# What a nanobody needs to hold TsaE: questions and answers

Q: What is the target?

A: It is TsaE, a tRNA threonylcarbamoyladenosine biosynthesis protein from a Thiotrichales bacterium; the sequence may be one domain of it. The binder is a nanobody, a single antibody domain. Both chains are numbered sequentially.

Target sequence: MQQLGATLALAIPKDKVTVIFLHGDLGAGKTTLVQGFIKALGYTGNVTSPTYNLVTEYPSLTPAVYHFDLYRLNSPEELEFMGIRDYFVSSSISLLEWPENGRGCLPVADIEITIAIQDISRVVNIKQL

Starting nanobody: QVQLVESGGGLVQAGDSLRLACAASGITISTYFMGWFRQAPGKEREYIARISKITGDTYYADSVKGRYTISRDNAKNTAYLQMNSLKPEDTANYYCAAQRTLGLYKDLEFIDYWGQGTQVTVSS

In silico complex, binder last:
Amino acid sequence: MQQLGATLALAIPKDKVTVIFLHGDLGAGKTTLVQGFIKALGYTGNVTSPTYNLVTEYPSLTPAVYHFDLYRLNSPEELEFMGIRDYFVSSSISLLEWPENGRGCLPVADIEITIAIQDISRVVNIKQL
Amino acid sequence: QVQLVESGGGLVQAGDSLRLACAASGITISTYFMGWFRQAPGKEREYIARISKITGDTYYADSVKGRYTISRDNAKNTAYLQMNSLKPEDTANYYCAAQRTLGLYKDLEFIDYWGQGTQVTVSS
Repeated sequence: MQQLGATLALAIPKDKVTVIFLHGDLGAGKTTLVQGFIKALGYTGNVTSPTYNLVTEYPSLTPAVYHFDLYRLNSPEELEFMGIRDYFVSSSISLLEWPENGRGCLPVADIEITIAIQDISRVVNIKQL
Repeated sequence: QVQLVESGGGLVQAGDSLRLACAASGITISTYFMGWFRQAPGKEREYIARISKITGDTYYADSVKGRYTISRDNAKNTAYLQMNSLKPEDTANYYCAAQRTLGLYKDLEFIDYWGQGTQVTVSS
């Protein structure tokens, strides 16, 4: 899963806003994919899910990377009150776990990734929009 | 050392306007979500307004929408709350808040810094 994240990171354009939705059940490997993605861009710190803060910012990367986890979001309207639009106005890469919880209040994804657990393995579907 | 110092509170009549200021030191407010909360006697602290750190987009609680305007002056490192058409139910202690990272607005634990508060009293 980390290697898939790393491969994806090297393929993403660096000069625009890219929005990536990560679909999959708890434990499917979404955060592990993000770890590989962020480390491949040169980040040397710990990469953990931002479950309580909704977002972890990696502004030292070029472009900046934002890792969202919307698991705890009670309604999509909360995103408007929180000012989420700030994260989508300049060259950046956003990775959103649980994007279905923000439906109607998120930008259109450029890439949707679905991870399904099949016995001891993962099936990964990547859709570029 | 970070400080948020509110000013501009006082006693006014219903229908009056007030402008609150929050002068910050020890942080650069342009890197924070700035917000205002209030707490009436015997009630929990309530979200009022927030201004985003990059776009400057503004967000308001329904109870004050259309009457209050949050703004900031990054050069003065100061946030403002313009309060118009004040009602007796707006009587509260008003707090400035600074939050570095996006979090749920009702989870006060994500506020990094609080001001000491300024009292606004609206008589009928």

Q: What does the site look like?

A: It joins a loop (Y52, N53, L54), a strand (V55, E57), a second loop (R72, L73) and the stretch from E78 to V89, which is largely helical. Greasy residues such as L54, F81, M82 and I84 lie among the acids E57, E78 and D86.

Q: How are effects judged?

A: Structures and outcomes alike are computed, by comparing modelled interfaces; nothing is measured. Each round changes the best design so far, called the reference, which at first is the starting nanobody.

## 1. Positions 104 and 107

Q: In CDR3, what do the replacements L to P at position 104 and D to W at position 107 do together?

A: The reference has no reliable modelled pose, so the old contacts of L104 and D107 are unknown. The pair is predicted to leave binding about where it was, and the reference stays. P104 and W107 have no trustworthy placement either, so the contacts offer no explanation.

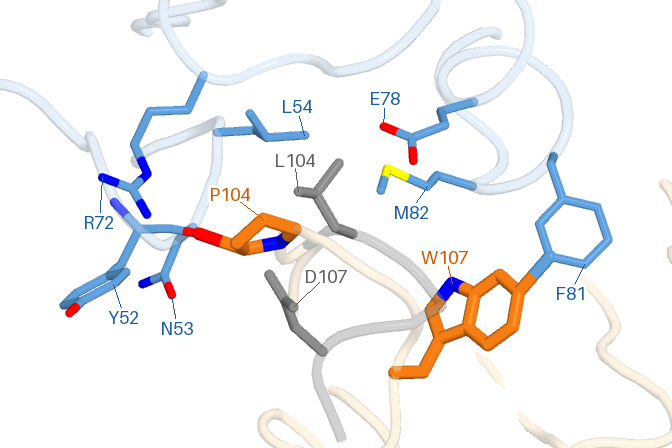
L to P at position 104 and D to W at position 107, near Y52, L54, R72 and E78; old side chains are gray, new ones orange and target residues blue. Each close-up shows one of several predicted models, with close polar atoms joined by dashes; the discussion ignores those that don't recur across predictions.

## 2. Positions 53 and 110

Q: What follows from K to R at position 53, in CDR2, together with F to Y at position 110, in CDR3?

A: Again, the old contacts of K53 and F110 cannot be read with confidence. No real change in binding is predicted, and the reference is kept. In the new model R53 forms a salt bridge with the target's E57, and its backbone hydrogen-bonds to D86. Y110 lies against Y52 and N53, with hydrogen bonds to R72 and the backbone of Y52. Why these polar contacts bring no predicted gain is unclear.

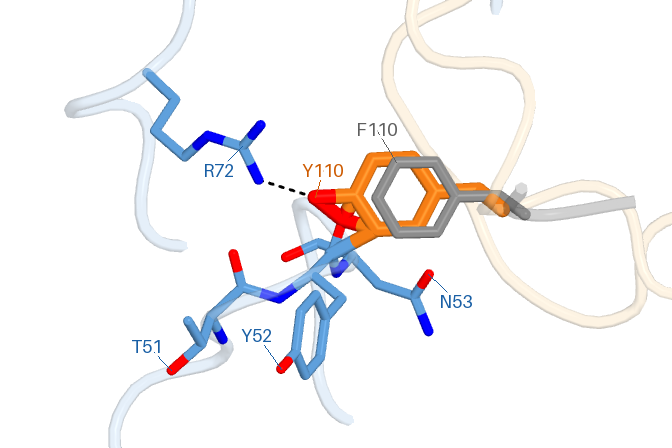
F to Y at position 110, with target residues Y52, N53 and R72.

## 3. Position 50

Q: What if the CDR2 arginine is lost, R to V at position 50?

A: R50 has no dependable contacts to compare. Binding is predicted to stay much the same, so the reference is unchanged. V50 is not confidently placed either, and the model cannot say what the lost charge means.

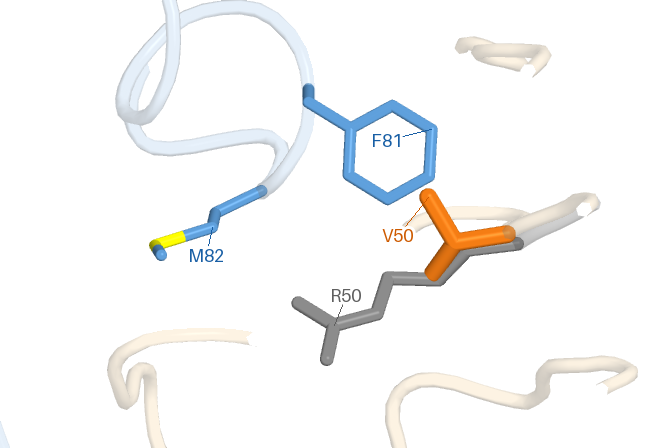
R to V at position 50, with target residues F81 and M82.

## 4. Positions 53 and 106

Q: Does K to R at position 53 behave differently when paired with K to H at position 106, in CDR3?

A: Neither lysine has a reliably modelled partner beforehand. The pair is expected to bind about as well as the reference, which stays in place. R53 and H106 also lack a confident pose, so no contact explains the result.

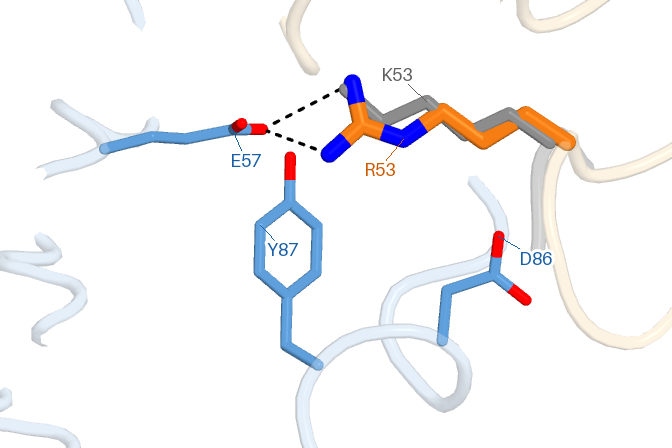
K to R at position 53, with target residues E57, D86 and Y87.

## 5. Position 102

Q: What does a change of shape alone do in CDR3, with L to I at position 102?

A: The old contacts of L102 are still unresolved. This single replacement is predicted to improve binding, plainly though not dramatically, and becomes the new reference. I102 now nestles among L54, V55, M82, I84 and Y87 of the target. A likely reason is that its greasy side chain suits this mostly nonpolar pocket.

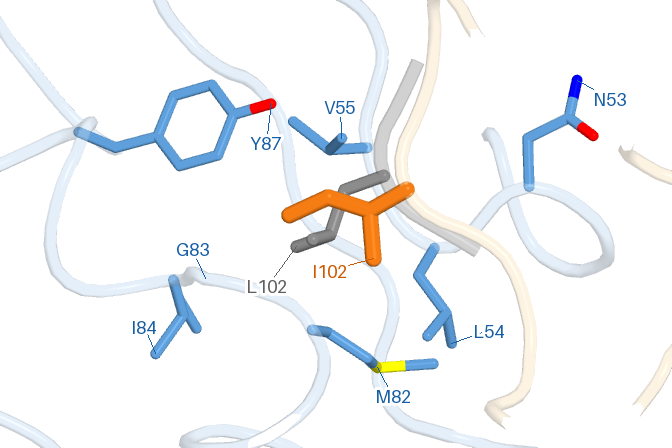
L to I at position 102, with target residues L54, V55, M82, I84 and Y87.

## 6. Positions 99 and 105

Q: Two more CDR3 replacements come together: Q to H at position 99 and Y to R at position 105. What do they do?

A: Q99 has no steady contact, while Y105 rests on F81. Together the replacements are predicted to improve binding by a large margin, and they are carried forward. H99 only grazes M82. R105 forms a salt bridge with E78, packs against E78 and F81, and hydrogen-bonds to E78 through its backbone. Opposite charges probably help here, though the pair was not separated.

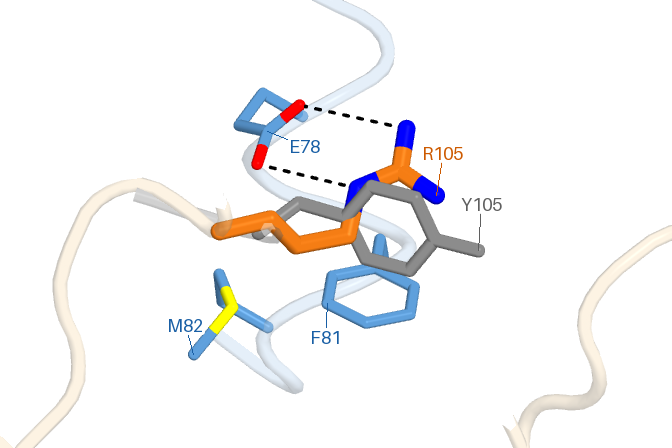
Y to R at position 105, with target residues E78, F81 and M82.

## 7. Positions 52 and 59

Q: What happens when CDR2 is trimmed, with S to A at position 52 and Y to G at position 59?

A: S52 lightly touches G83 and D86; Y59 packs against F81. The trimmed pair is predicted to improve binding, and it becomes the reference. Yet A52 only brushes D86, and G59 only brushes F81. The contacts shrink, so they do not explain the gain.

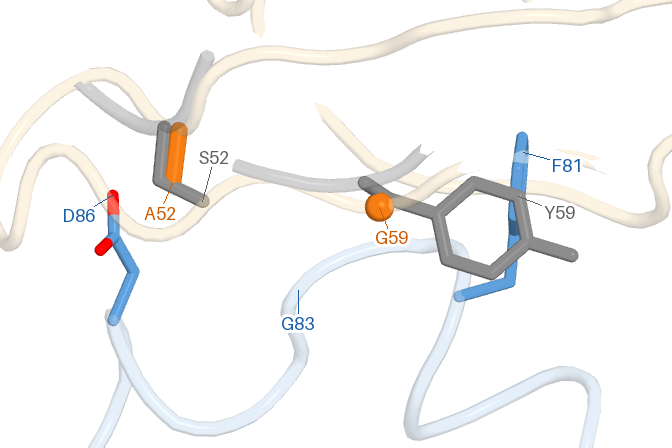
Y to G at position 59 and S to A at position 52, with target residues F81, G83 and D86.

## 8. Positions 55 and 101

Q: How does T to L at position 55, in CDR2, fare alongside T to N at position 101, in CDR3?

A: T55 packs on D86 and hydrogen-bonds to it, partly through its backbone. T101 hydrogen-bonds to N53 and packs on V55 and E57. A further improvement in binding is predicted, and both replacements are kept. L55 spreads over R85, D86 and V89, keeping the backbone hydrogen bond to D86. N101 packs on V55 and hydrogen-bonds to E57 and Y87. The larger greasy surface at 55 and the new polar partners at 101 may both contribute; their shares are unknown. The gain comes even though K53 loses a salt bridge with E57 and the binder's D57 now sits near the like-charged D86.

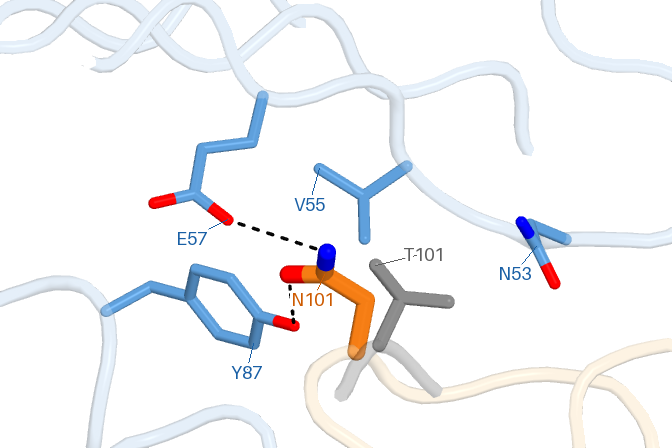
T to N at position 101, with target residues N53, V55, E57 and Y87.

## 9. Positions 33 and 105

Q: Can smaller side chains serve, with F to L at position 33, in CDR1, and R to N at position 105?

A: F33 packs on G83 and D86; R105 holds E78 by charge and also covers F81. The pair is predicted to impair binding severely, so the reference stays. L33 merely skims M82, and N105 skims F81 and M82. Asparagine has no charge to offer E78, a probable part of the loss, but the share due to L33 is unresolved.

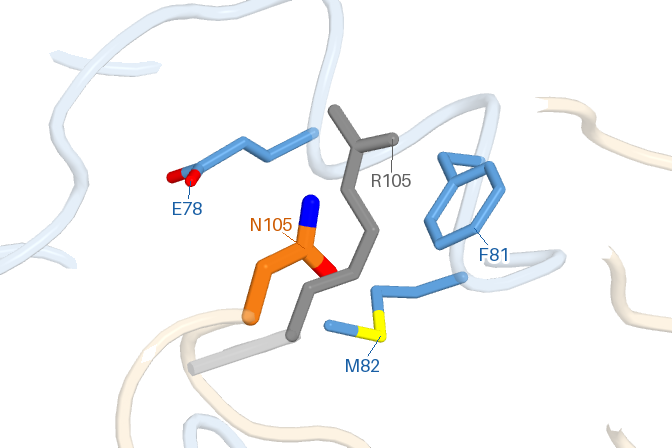
R to N at position 105, with target residues E78, F81 and M82.

## 10. Position 103

Q: Is there room for a large ring in CDR3, with G to Y at position 103?

A: G103 lies lightly against Y52, N53, L54 and M82. On its own, this replacement is predicted to impair binding, and it is not kept. Y103 grazes only L54 and M82, while neighbors shift: L104 moves onto E78, and F110 leaves M82 for Y52 and N53. The ring is probably too bulky for this close spot.

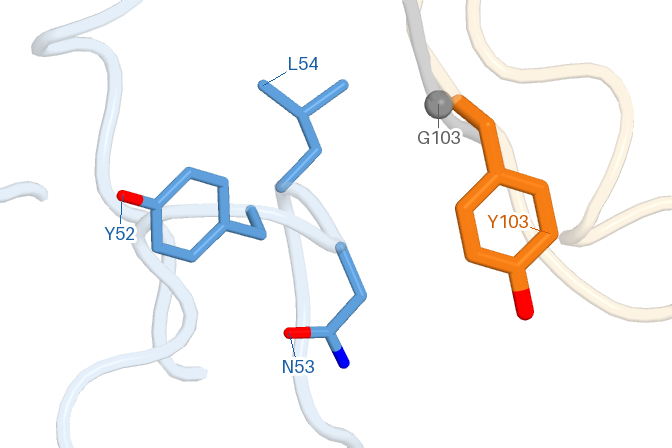
G to Y at position 103, with target residues Y52, N53 and L54.

## 11. Positions 33 and 105

Q: What if position 33 keeps its ring, F to Y, while the charge at position 105 flips, R to D?

A: As before, F33 sits on G83 and D86, and R105 pairs with E78. Weaker binding is predicted, and the reference holds. Y33 keeps both packing contacts and adds a hydrogen bond to the backbone of G83. D105 ends up only brushing Y52 and N53. An acid would be repelled by E78, which probably matters, though the pair leaves the blame unproven.

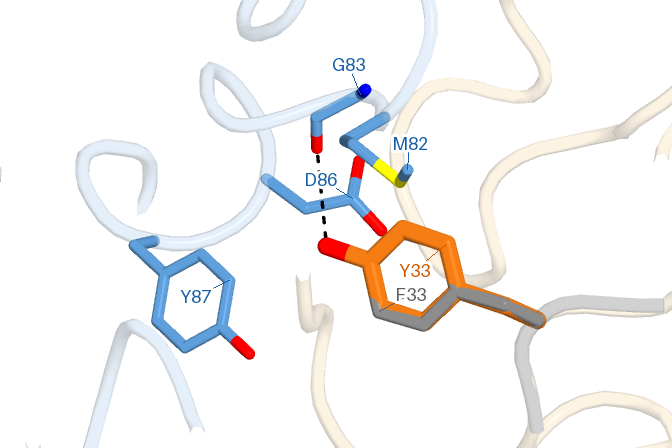
F to Y at position 33, with target residues M82, G83, D86 and Y87.

## 12. Position 104

Q: What does L104 contribute, judged by L to G at position 104?

A: L104 packs on L54, R72 and L73. Removing its side chain is predicted to impair binding greatly, and the reference is retained. G104 only grazes L54, E78 and M82, and N101 loses its hydrogen bond to E57. Glycine has no greasy side chain to cover L54 and L73, a likely cause.

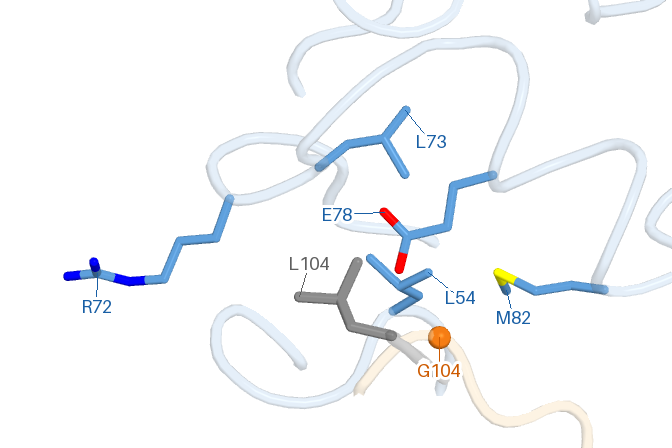
L to G at position 104, with target residues L54, R72, L73, E78 and M82.

## 13. Positions 102 and 104

Q: What becomes of CDR3 with I to G at position 102 and L to E at position 104?

A: I102 packs on L54, M82, I84 and Y87, with backbone hydrogen bonds to L54 and Y87. L104 covers L54, R72 and L73. The double replacement is predicted to be far worse for binding, and is dropped. The model no longer places either residue with confidence. Losing two greasy side chains at once is a plausible cause, but the two effects cannot be divided.

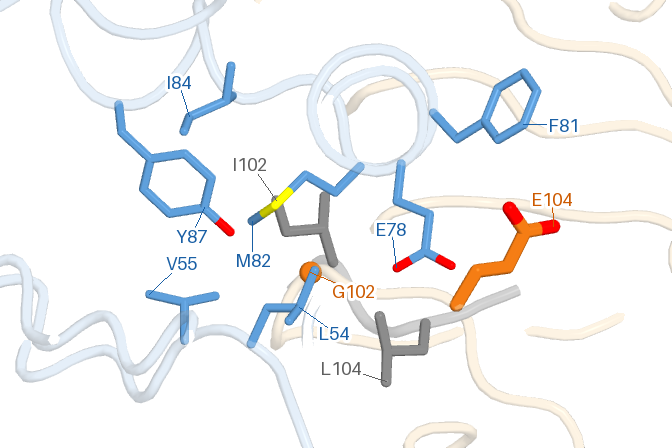
I to G at position 102 and L to E at position 104, with target residues L54, M82, I84 and Y87.

## 14. Positions 101 and 109

Q: What do N to D at position 101 and E to M at position 109, both in CDR3, change?

A: N101 packs on V55 and hydrogen-bonds to E57 and Y87; E109 packs on Y52. Binding is predicted to suffer heavily, so the reference remains. Neither new residue has a reliable pose. An acid at 101 would probably be repelled by E57, but the part played by M109 is unknown.

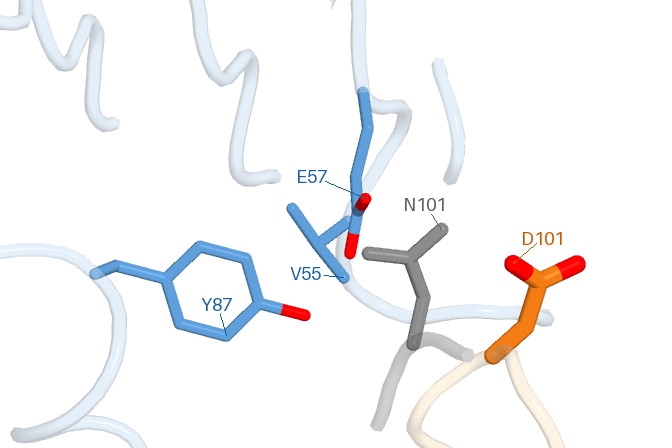
N to D at position 101, with target residues V55, E57 and Y87.

## 15. Positions 55 and 110

Q: Do larger rings help, with L to F at position 55 and F to W at position 110?

A: L55 covers R85, D86 and V89, and F110 packs on M82. The pair is predicted to impair binding by a wide margin, and is not carried forward. F55 keeps every contact of L55, and W110 even adds Y52. Elsewhere, though, N101 loses its hydrogen bonds to E57 and Y87. The added bulk may disturb the neighboring loop, but neither ring can be singled out.

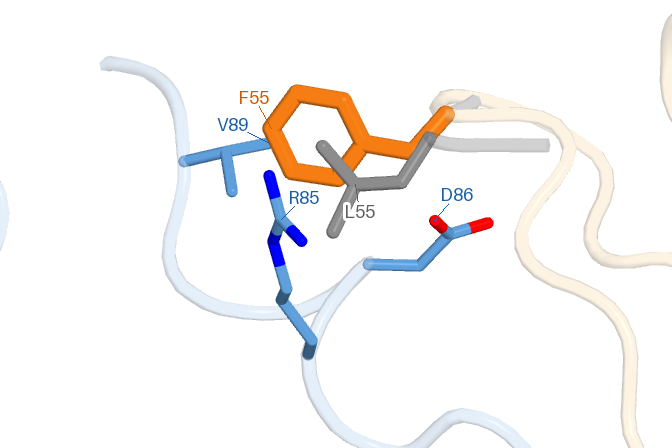
L to F at position 55, with target residues R85, D86 and V89.

## 16. Positions 104 and 109

Q: What do two smaller side chains do, L to T at position 104 and E to V at position 109?

A: L104 covers L54, R72 and L73, while E109 rests on Y52. Much weaker binding is predicted, leaving the reference in place. T104 barely reaches N53, and V109 finds no lasting contact. Threonine is smaller and more polar than leucine, so lost greasy cover is a likely factor; the effect of V109 is not isolated.

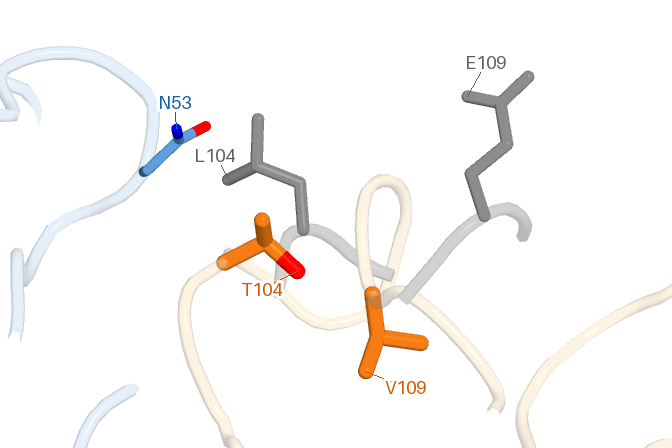
L to T at position 104 and E to V at position 109, with the old binder laid onto the new pose, near target residue N53.

## 17. Positions 102 and 103

Q: What if leucine returns, I to L at position 102, beside G to Y at position 103?

A: I102 packs on L54, M82, I84 and Y87 and has backbone hydrogen bonds to L54 and Y87; G103 lies close to the 52 to 54 loop and M82. A large loss of binding is predicted, and the reference stands. L102 still packs on V55, M82, I84 and Y87, but both backbone hydrogen bonds are gone. Y103 now packs on N53, and F33 leaves G83 and D86. The bulk at 103 probably contributes, as Y103 is also predicted to be harmful alone.

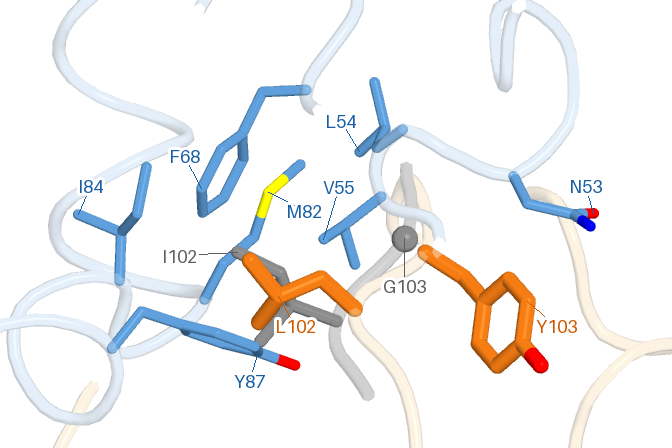
I to L at position 102 and G to Y at position 103, with target residues N53, L54, V55, M82, I84 and Y87.

## The design that stands

Q: Which design is the overall best?

A: It is the reference set in round 8, predicted to bind far better than the start and now with a confident modelled interface. Whether it binds in reality is unknown.

Final nanobody: QVQLVESGGGLVQAGDSLRLACAASGITISTYFMGWFRQAPGKEREYIARIAKILGDTGYADSVKGRYTISRDNAKNTAYLQMNSLKPEDTANYYCAAHRNIGLRKDLEFIDYWGQGTQVTVSS

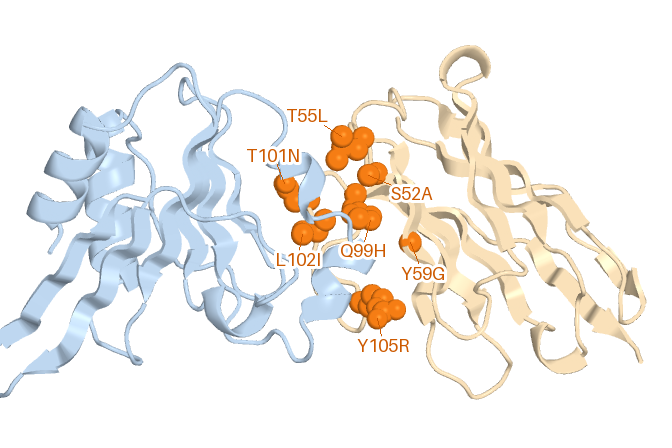
The whole final complex, target pale blue and binder pale orange, with side chains that differ from the start as orange spheres.

## What this target wants from a binder

Q: Which positions carry the interface, and what does each need?

A: The predictions favor a greasy CDR3 core. Position 102 favors isoleucine, set among L54, M82, I84 and Y87. Position 104 favors leucine over L54 and L73: glycine alone costs much, and threonine and glutamate fail in company. Position 105 favors arginine facing E78, though each test there had a partner. Asparagine at 101, near E57 and Y87, and leucine at 55, over R85, D86 and V89, arrive together in a predicted gain. F33, on G83 and D86, looks useful but was never tested alone.

Q: What is best avoided?

A: The predictions disfavor tyrosine at 103, where glycine fits closely. They also caution against acids at 101 or 105, near E57 and E78, and against larger rings at 55 and 110 together, though these warnings rest on paired replacements. Replacing E109 coincides with large predicted losses, but always beside another change. The early swaps at 50, 53, 106 and 107 teach little, because the reference then had no reliable pose.